How does a small protein grip a surface where greasy side chains sit among charged ones? The site considered here, on a polynucleotide kinase (PNKP) phosphatase domain-containing protein from Drexlerviridae, has a tryptophan and a leucine surrounded by acidic residues and a few basic ones. Covering the nonpolar part is generally favorable, but any charged group that loses its water in the process needs a new partner.

The target sequence is: MIYVFDIDGTIANNEHRSHLLPSSDLHLTSSWKDYNKACSGDSPIIPMIKMMNALAESSQVYIMTSRSDEVEWRTLEWLQDNDVEYDSIYMRSRHDNRKDYKIKEEWLNEISGGYKGNVVIFEDNPKVIKHLRSRGYTVMAVCEYEELPKDCESHGE

The starting design, a 68-residue minibinder with three helices, is: NARRRDNDRILALIREYGARYGSDDDNWSPEFKSLLDQAQEERHLGDYSEEEMDRILARMRAAVERGR

Folding the sequences together gives this model.
């Protein structure tokens, strides 16, 4: 089994940086630079990290994040500081402006090798959850929103 | 796991640099920032080279010792 975890809203609380969400050019990855750079201040979602670490003892655990790779060192530092265990991490290239769900589906197709029954994804973004389920992936919704969170505003084209 | 080990080495240098010269990376030397970018790019190349990574890490250590 391969277990796949998102970061933002799944194992990291990003609410403190919501004021840095871009107000224009939301399709450009560069518009999210200040929002992404503030990730070092995220608080850990401890129960999710503990579950992730328990799964890592006997299974492959991957991280797939739409964060720009401009914040790769900040992200890796945060993961280390919070004792997050994982085998691989996938990050959005700073030159990739596609929608979150397109990028994540490509990575998932690569790791599944065509067998979706071997993969479980943990995700909080309703648009990503809906899309990946429609593609036949098993997705554990980390929480249910009565309305879309502001950080679910569309990144990419 | 060579990539995981290299991440731990780079993070140790990042923390040491920040402890000596300040943690605001906007104020870090252009040389140190360039070495971080090179380390990231080397990790993502299809032909990952431990020798090239070791050279980058050695230059990062020198920058930590020398300062700005």
């Amino acid at each position: 089994m391969i277990y796949v975890f998102d970061i933002d809203g799944t194992i990291a609380n990003n609410e403190h940086r919501s004021h840095l969400l871009p107000s224009s050019d939301l399709h450009l990855t560069s518009s999210w630079k200040d929002y992404n750079k503030a990730c070092s201040g995220d608080s850990p979602i401890i129960p999710m990290i503990k579950m992730m670490n328990a799964l890592a003892e006997s299974s492959q655990v991957y991280i797939m994040t739409s964060r720009s790779d401009e914040v790769e060192w900040r992200t890796l530092e945060w993961l280390q500081d919070n004792d997050v265990e994982y085998d691989s991490i996938y990050m959005r290239s700073r030159h990739d402006n596609r929608k979150d769900y397109k990028i994540k589906e490509e990575w998932l197709n690569e790791i599944s090798g065509g067998y979706k029954g071997n993969v479980v994804i943990f995700e909080d973004n309703p648009k990503v959850i809906k899309h990946l389920r429609s593609r036949g992936y098993t997705v554990m919704a980390v929480c249910e929103y009565e309305e879309l969170p502001k950080d679910c505003e569309s990144h990419g084209e | 796991n060579a990539r995981r080990r290299d991440n731990d080495r780079i993070l140790a240098l990042i923390r040491e640099y920040g402890a000596r010269y300040g943690s605001d990376d906007d104020n870090w030397s252009p040389e140190f920032k360039s070495l971080l970018d090179q380390a990231q790019e080397e990790r993502h190349l299809g032909d990952y080279s431990e020798e090239e990574m070791d050279r980058i890490l050695a230059r990062m250590r020198a920058a930590v010792e020398r300062g700005r």

All structures and binding effects below are computed, and none has been checked by experiment. Each mutant is made from the running best and compared with it, and mutations are carried forward only when the mutant ranks better.

What does Arg15His do in the binder's first helix? It is predicted to impair binding. The arginine forms salt bridges with the target's Glu77 and Asp81 and a hydrogen bond to its Gln80. Histidine is shorter and mostly neutral, so it probably cannot serve this acidic patch as well, although the model gives no reliable placement of the mutant to confirm that. Arg15 stays.

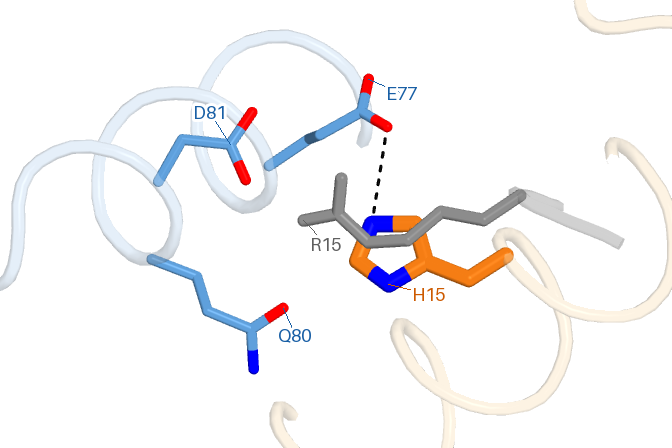
Arg15His, with the old side chain in gray, the new one in orange and target residues Glu77, Gln80 and Asp81 in blue. The close-ups each come from a single predicted structure, whose polar contacts are dashed; a bond that most other predictions lack is treated as absent in the text.

How does Gln40Ala, in the second helix, compare? It ranks worse. The glutamine lies against the target's Glu72 and hydrogen-bonds to that residue, to Arg94 and to the backbone of Asp69. An amide can both donate and accept hydrogen bonds, which suits such mixed company, whereas alanine's methyl group can do neither. That is the likely cost, though the mutant's position on the target is uncertain.

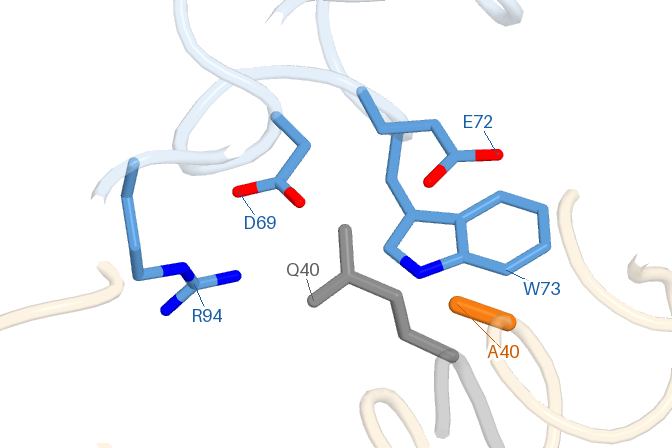
Gln40Ala beside target residues Asp69, Glu72, Trp73 and Arg94.

Back in the first helix, what comes of Asn7Ile? Predicted affinity rises, and this mutant becomes the running best. Both side chains rest on the target's Leu76, but isoleucine meets it with hydrocarbon where asparagine offered a polar amide, plausibly a better match. The binder's His44 also gains packing against the target's Glu72.

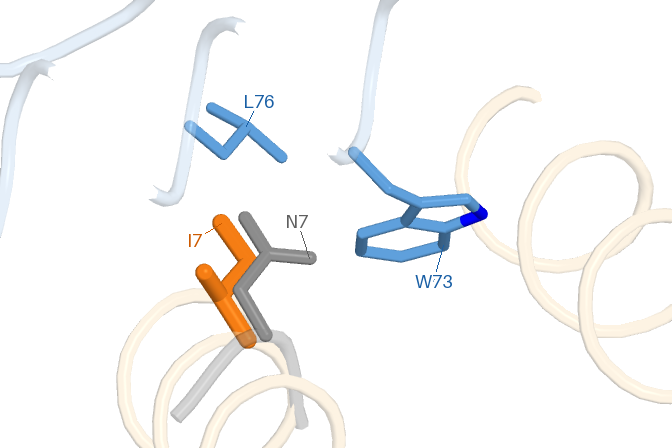
Asn7Ile with the target's Trp73 and Leu76.

Does Leu36Val in the second helix make a difference? The ranking hardly moves, so Leu36 is kept. Leucine lies against the target's Trp73 and makes a backbone hydrogen bond to it, while the shorter valine only grazes it. The binder's Ile10 also leaves Trp73, and its Gln40 loses some hydrogen bonding. The binder's loop may compensate, as Asp24 pairs with the target's Lys37 and Asp25 picks up contact with Trp73.

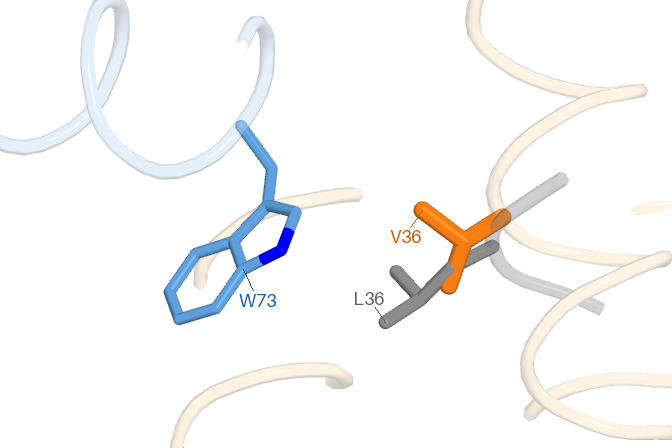
Leu36Val next to the target's Trp73.

What happens when that loop receives Asp25Trp? Predicted binding is stronger, and the mutation is carried forward. The aspartate made a salt bridge with the target's Arg74, and the tryptophan instead lies against both Arg74 and Trp73. Meanwhile the binder's neighboring Asp26 forms its own bridge to Arg74, so the loop seems to gain a broad aromatic contact without leaving that charge unpaired.

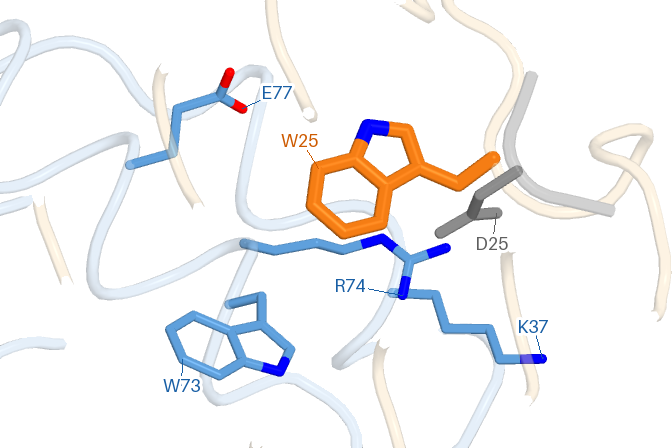
Asp25Trp among target residues Lys37, Trp73, Arg74 and Glu77.

How does an aromatic ring fare in the second helix, with Gln40Phe? Predicted affinity falls sharply. Phenylalanine cannot reproduce the glutamine's hydrogen bonds to the target's Asp69, Glu72 and Arg94, and the binder is modeled in a different pose, with the ring against the target's Lys50, Met51 and Ala54. A small and a large nonpolar replacement have now both ranked worse, suggesting that the amide itself matters.

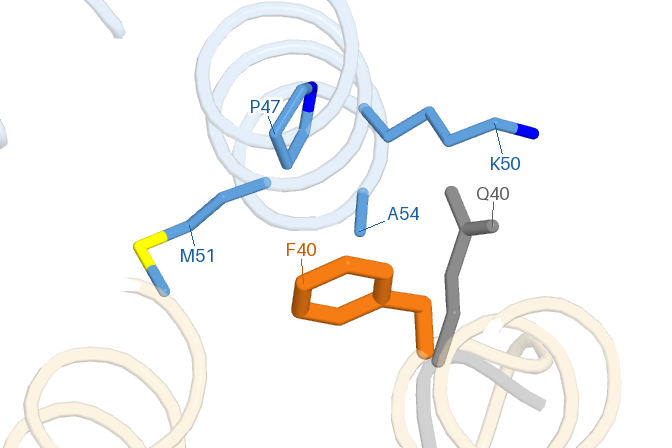
Gln40Phe near the target's Pro47, Lys50, Met51 and Ala54, with the old binder laid onto the new pose.

What about the pair Arg4Phe/Glu51Ala? It is predicted to improve binding and becomes the running best. In the first helix, Arg4 touched the target's Tyr86 and hydrogen-bonded to its backbone. Phenylalanine gives up that bond and sets a flat ring against Tyr86 and Asp87. Binder position 51, in the third helix, has no lasting contact with the target before or after. The ring is the more visible explanation, but the mutations arrive together and neither can be credited alone.

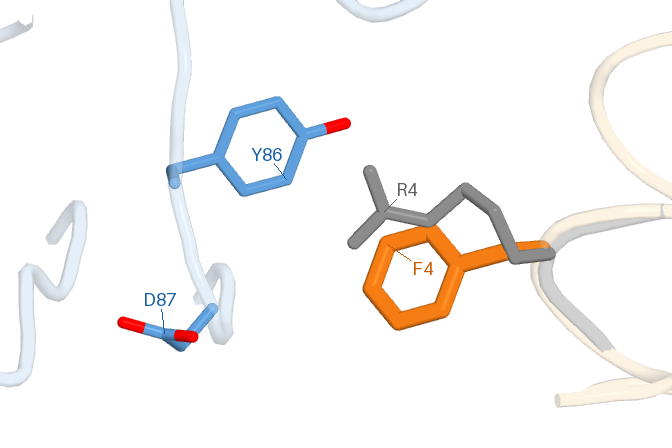
Arg4Phe with the target's Tyr86 and Asp87.

What follows when two arginines become short amides, in Arg15Asn/Arg43Asn? By the model, this mutant is less likely to bind. Asn15 only brushes the target's Glu77 and Gln80, and the salt bridges to Glu77 and Asp81 are gone. Arg43, in the second helix, paired with the target's Glu72 and leaned on Trp73, whereas Asn43 holds on to nothing. The binder's Asp8 also loses its hydrogen bond to Gln80. Lost reach and charge probably matter, but the cost cannot be divided between the two positions.

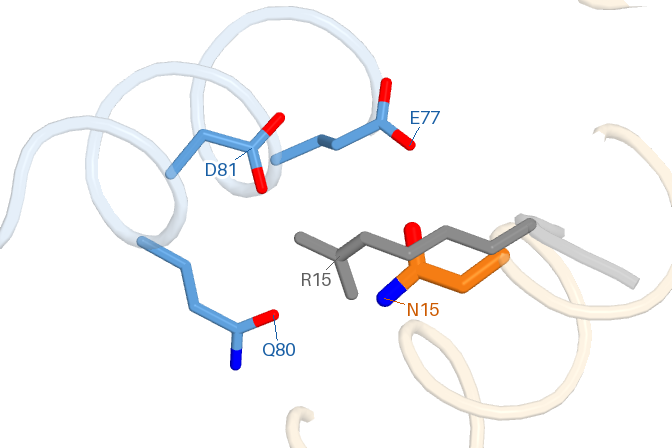
Arg15Asn facing target residues Glu77, Gln80 and Asp81.

How does the first helix take Leu11Trp? The mutant ranks far worse. Leucine nestles among the target's Leu76, Glu77 and Gln80, and with tryptophan in its place the model finds no convincing way to dock the binder. A reasonable inference is that the large indole does not fit where the binder and target helices meet.

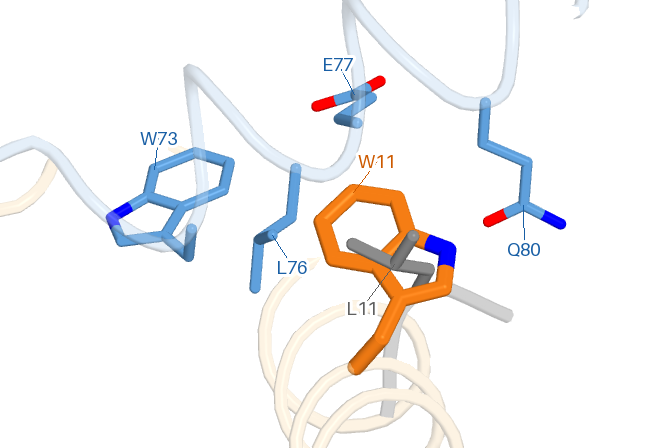
Leu11Trp with the target's Trp73, Leu76, Glu77 and Gln80.

Where does Trp25Glu/Arg43Gln land? It is about level with the running best and is not adopted. Glu25 trades the tryptophan's packing for a salt bridge with the target's Arg74. Gln43 replaces the salt bridge to the target's Glu72 with a hydrogen bond and no longer rests on Trp73. Elsewhere, the binder's Ala39 settles against Trp73 and its Arg15 against the target's Glu77. The tie could reflect two neutral mutations or a loss offset by a gain.

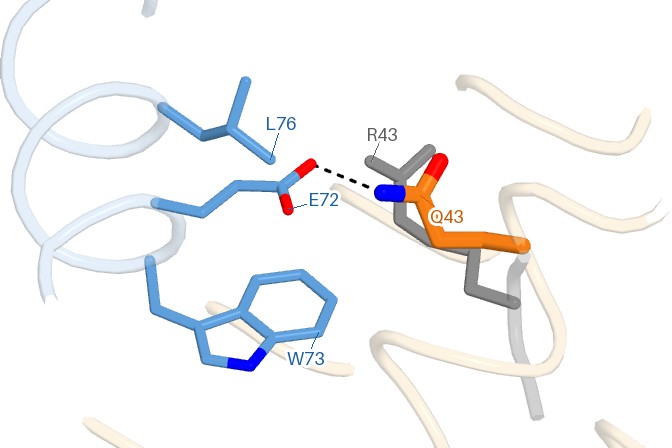
Arg43Gln beside target residues Glu72, Trp73 and Leu76.

And Arg43Leu on its own? It ranks better and takes over as the running best. The arginine's salt bridge to the target's Glu72 and its packing on Trp73 give way to a leucine that only skims those residues, so the contacts do not explain the gain. The result does suggest that this particular salt bridge is dispensable.

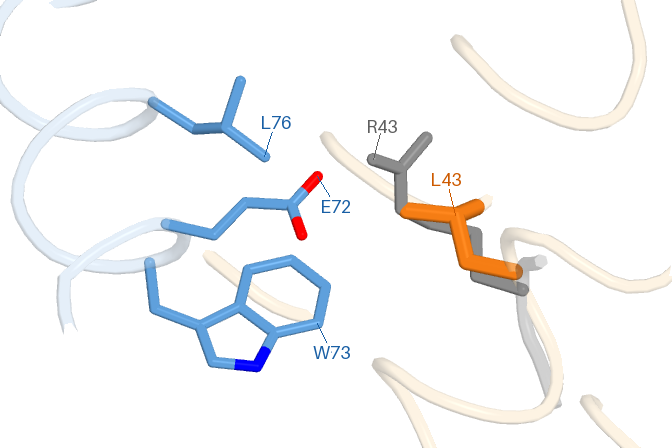
Arg43Leu beside target residues Glu72, Trp73 and Leu76.

What is the effect of Leu11Tyr/His44Phe? Predicted binding is much weaker, and no trustworthy pose emerges. The pair replaces the leucine that fits against the target's Leu76, Glu77 and Gln80, along with the second-helix histidine that touches and hydrogen-bonds to the target's Glu72. Tyrosine may crowd the interface, as tryptophan seemed to, and phenylalanine cannot donate that hydrogen bond. Either or both could be responsible.

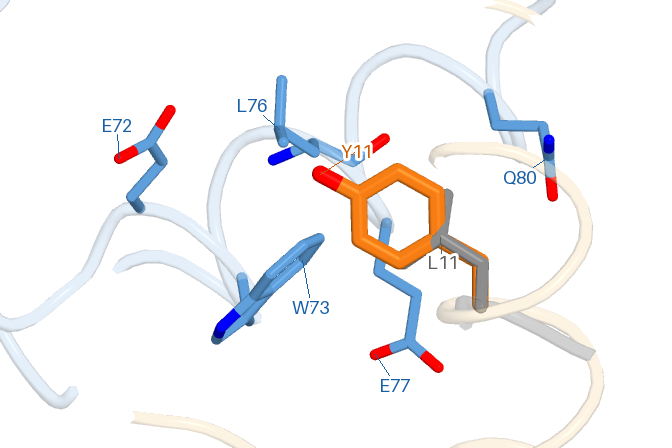
Leu11Tyr laid onto the earlier design's pose, with the target's Glu72, Trp73, Leu76, Glu77 and Gln80.

How does the second helix respond to Leu36Met/Gln40Ile? Predicted affinity falls steeply. The leucine's hold on the target's Trp73 and the glutamine's hydrogen bonds disappear as the binder adopts another pose, with Met36 on the target's Pro47 and Lys50, and Ile40 on its Met51. This agrees with the other nonpolar replacements of Gln40, though the methionine may contribute too.

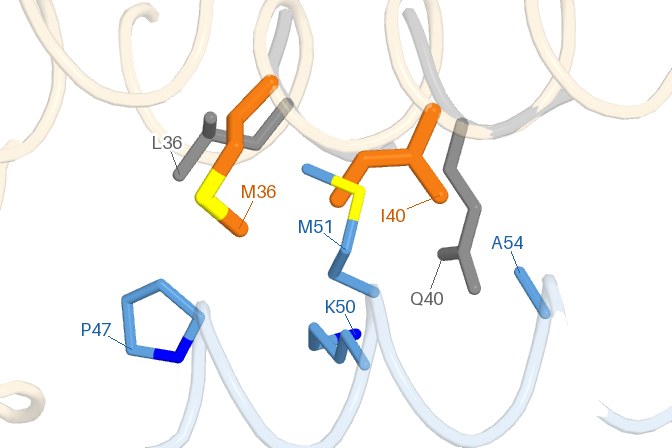
Leu36Met/Gln40Ile near the target's Pro47, Lys50, Met51 and Ala54, with the old binder overlaid on the new pose.

Does Asp8Ala in the first helix change anything? Predicted binding is essentially unchanged, and Asp8 remains. The aspartate hydrogen-bonds to the target's Gln80, which alanine scarcely reaches. That bond appears to be worth little, perhaps because water can satisfy both partners about as well.

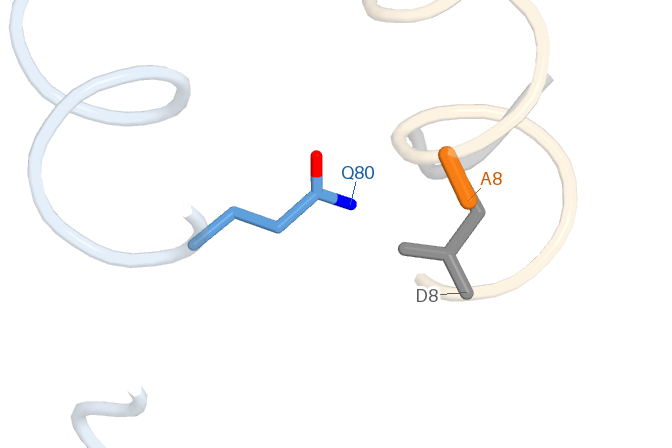
Asp8Ala opposite the target's Gln80.

What does Leu11Ile/Asp26Thr bring? The mutant is far less likely to bind, by the model. The pose shifts, and Ile11 meets the target's Met51, Phe122 and Val142 in place of the leucine's usual partners. In the loop, Thr26 has no stable contact where aspartate bridged to the target's Lys37 and Arg74. The binder's Asp8 and Arg15 also let go of the target's Gln80, and its Trp25 leaves Trp73. Isoleucine's branching near the backbone and the loss of the loop's charge are both plausible causes.

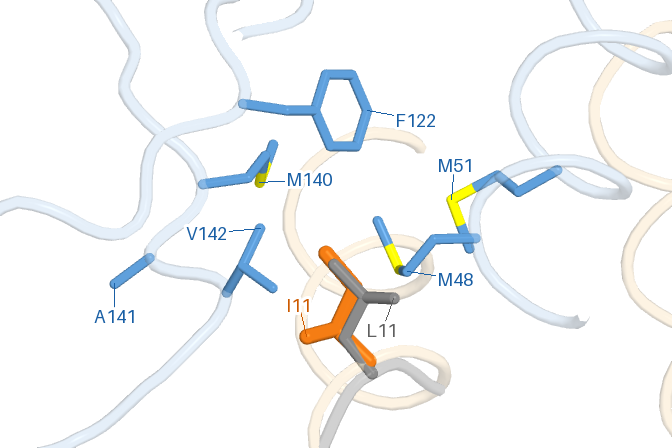
Leu11Ile near target residues including Met51, Phe122 and Val142, with the old binder laid onto the new pose.

How does Arg15Leu/His44Asn rank? Far worse than the running best. Arg15 had engaged the target's Gln80 and Asp81, and His44 its Glu72. The binder now docks differently, with Leu15 against the target's Val142 and Asn44 hydrogen-bonded to its Ser58 and the backbone of Ala54. The original polar contacts may help to locate the binder, although this pair does not separate their roles.

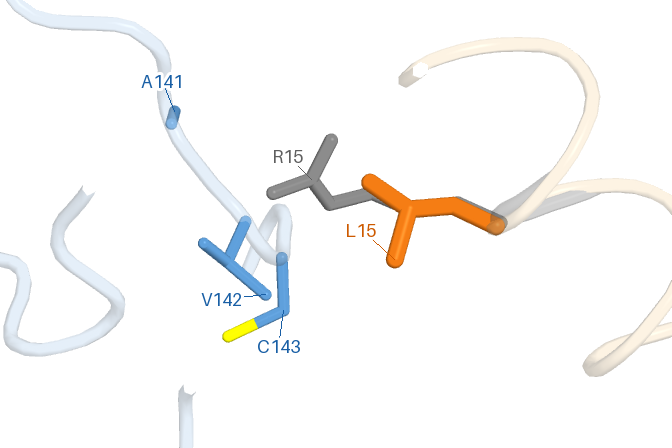
Arg15Leu by the target's Ala141, Val142 and Cys143, with the old binder overlaid on the new pose.

What does reversing a charge with Arg15Glu do? It is predicted to impair binding severely. The hydrogen bond to the target's Gln80 and the salt bridge to Asp81 are lost, and the glutamate finds no steady partner. It is probably repelled by the target's Glu77 and Asp81, which fits the poorer ranking of every mutant that replaces this arginine.

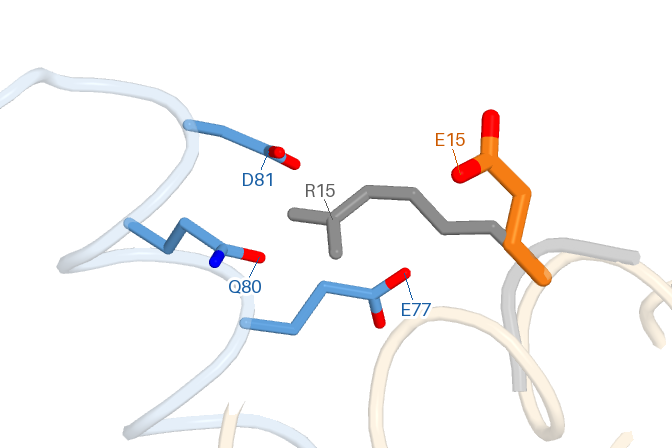
Arg15Glu with target residues Glu77, Gln80 and Asp81.

The best design overall is therefore the one obtained with Arg43Leu. It carries Arg4Phe/Asn7Ile/Asp25Trp/Arg43Leu/Glu51Ala, ranks far better than the start and has a confidently predicted interface.

Its sequence is: NARFRDIDRILALIREYGARYGSDWDNWSPEFKSLLDQAQEELHLGDYSEAEMDRILARMRAAVERGR

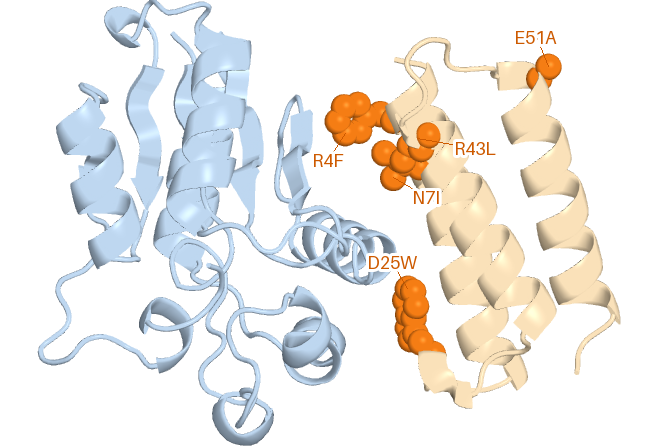
The whole final complex, with the target in pale blue, the binder in pale orange and the side chains that differ from the start as orange spheres.

The predictions favor a binder that covers the target's Trp73 and Leu76 with nonpolar side chains. The binder's Ile7 and Leu11 lie on Leu76, while its Ile10, Ile14, Trp25 and Leu36 gather around Trp73. Leucine is preferred to arginine at binder position 43, for reasons the contacts leave open. Phe4 extends the interface to the target's Tyr86, although its benefit is seen only together with Glu51Ala.

Around that core, the model favors particular polar partners: a long, positive arginine at binder position 15 for the target's Gln80 and Asp81, and a glutamine at position 40 for its Asp69, Glu72 and Arg94. The binder's Asp26 and His44 also look worth keeping, with the caveat that each is changed only in double mutants. Alanine at position 8 and valine at 36 are tolerated. The predictions argue against removing or reversing the charge at 15, making position 40 nonpolar, or putting a bulky ring in place of Leu11.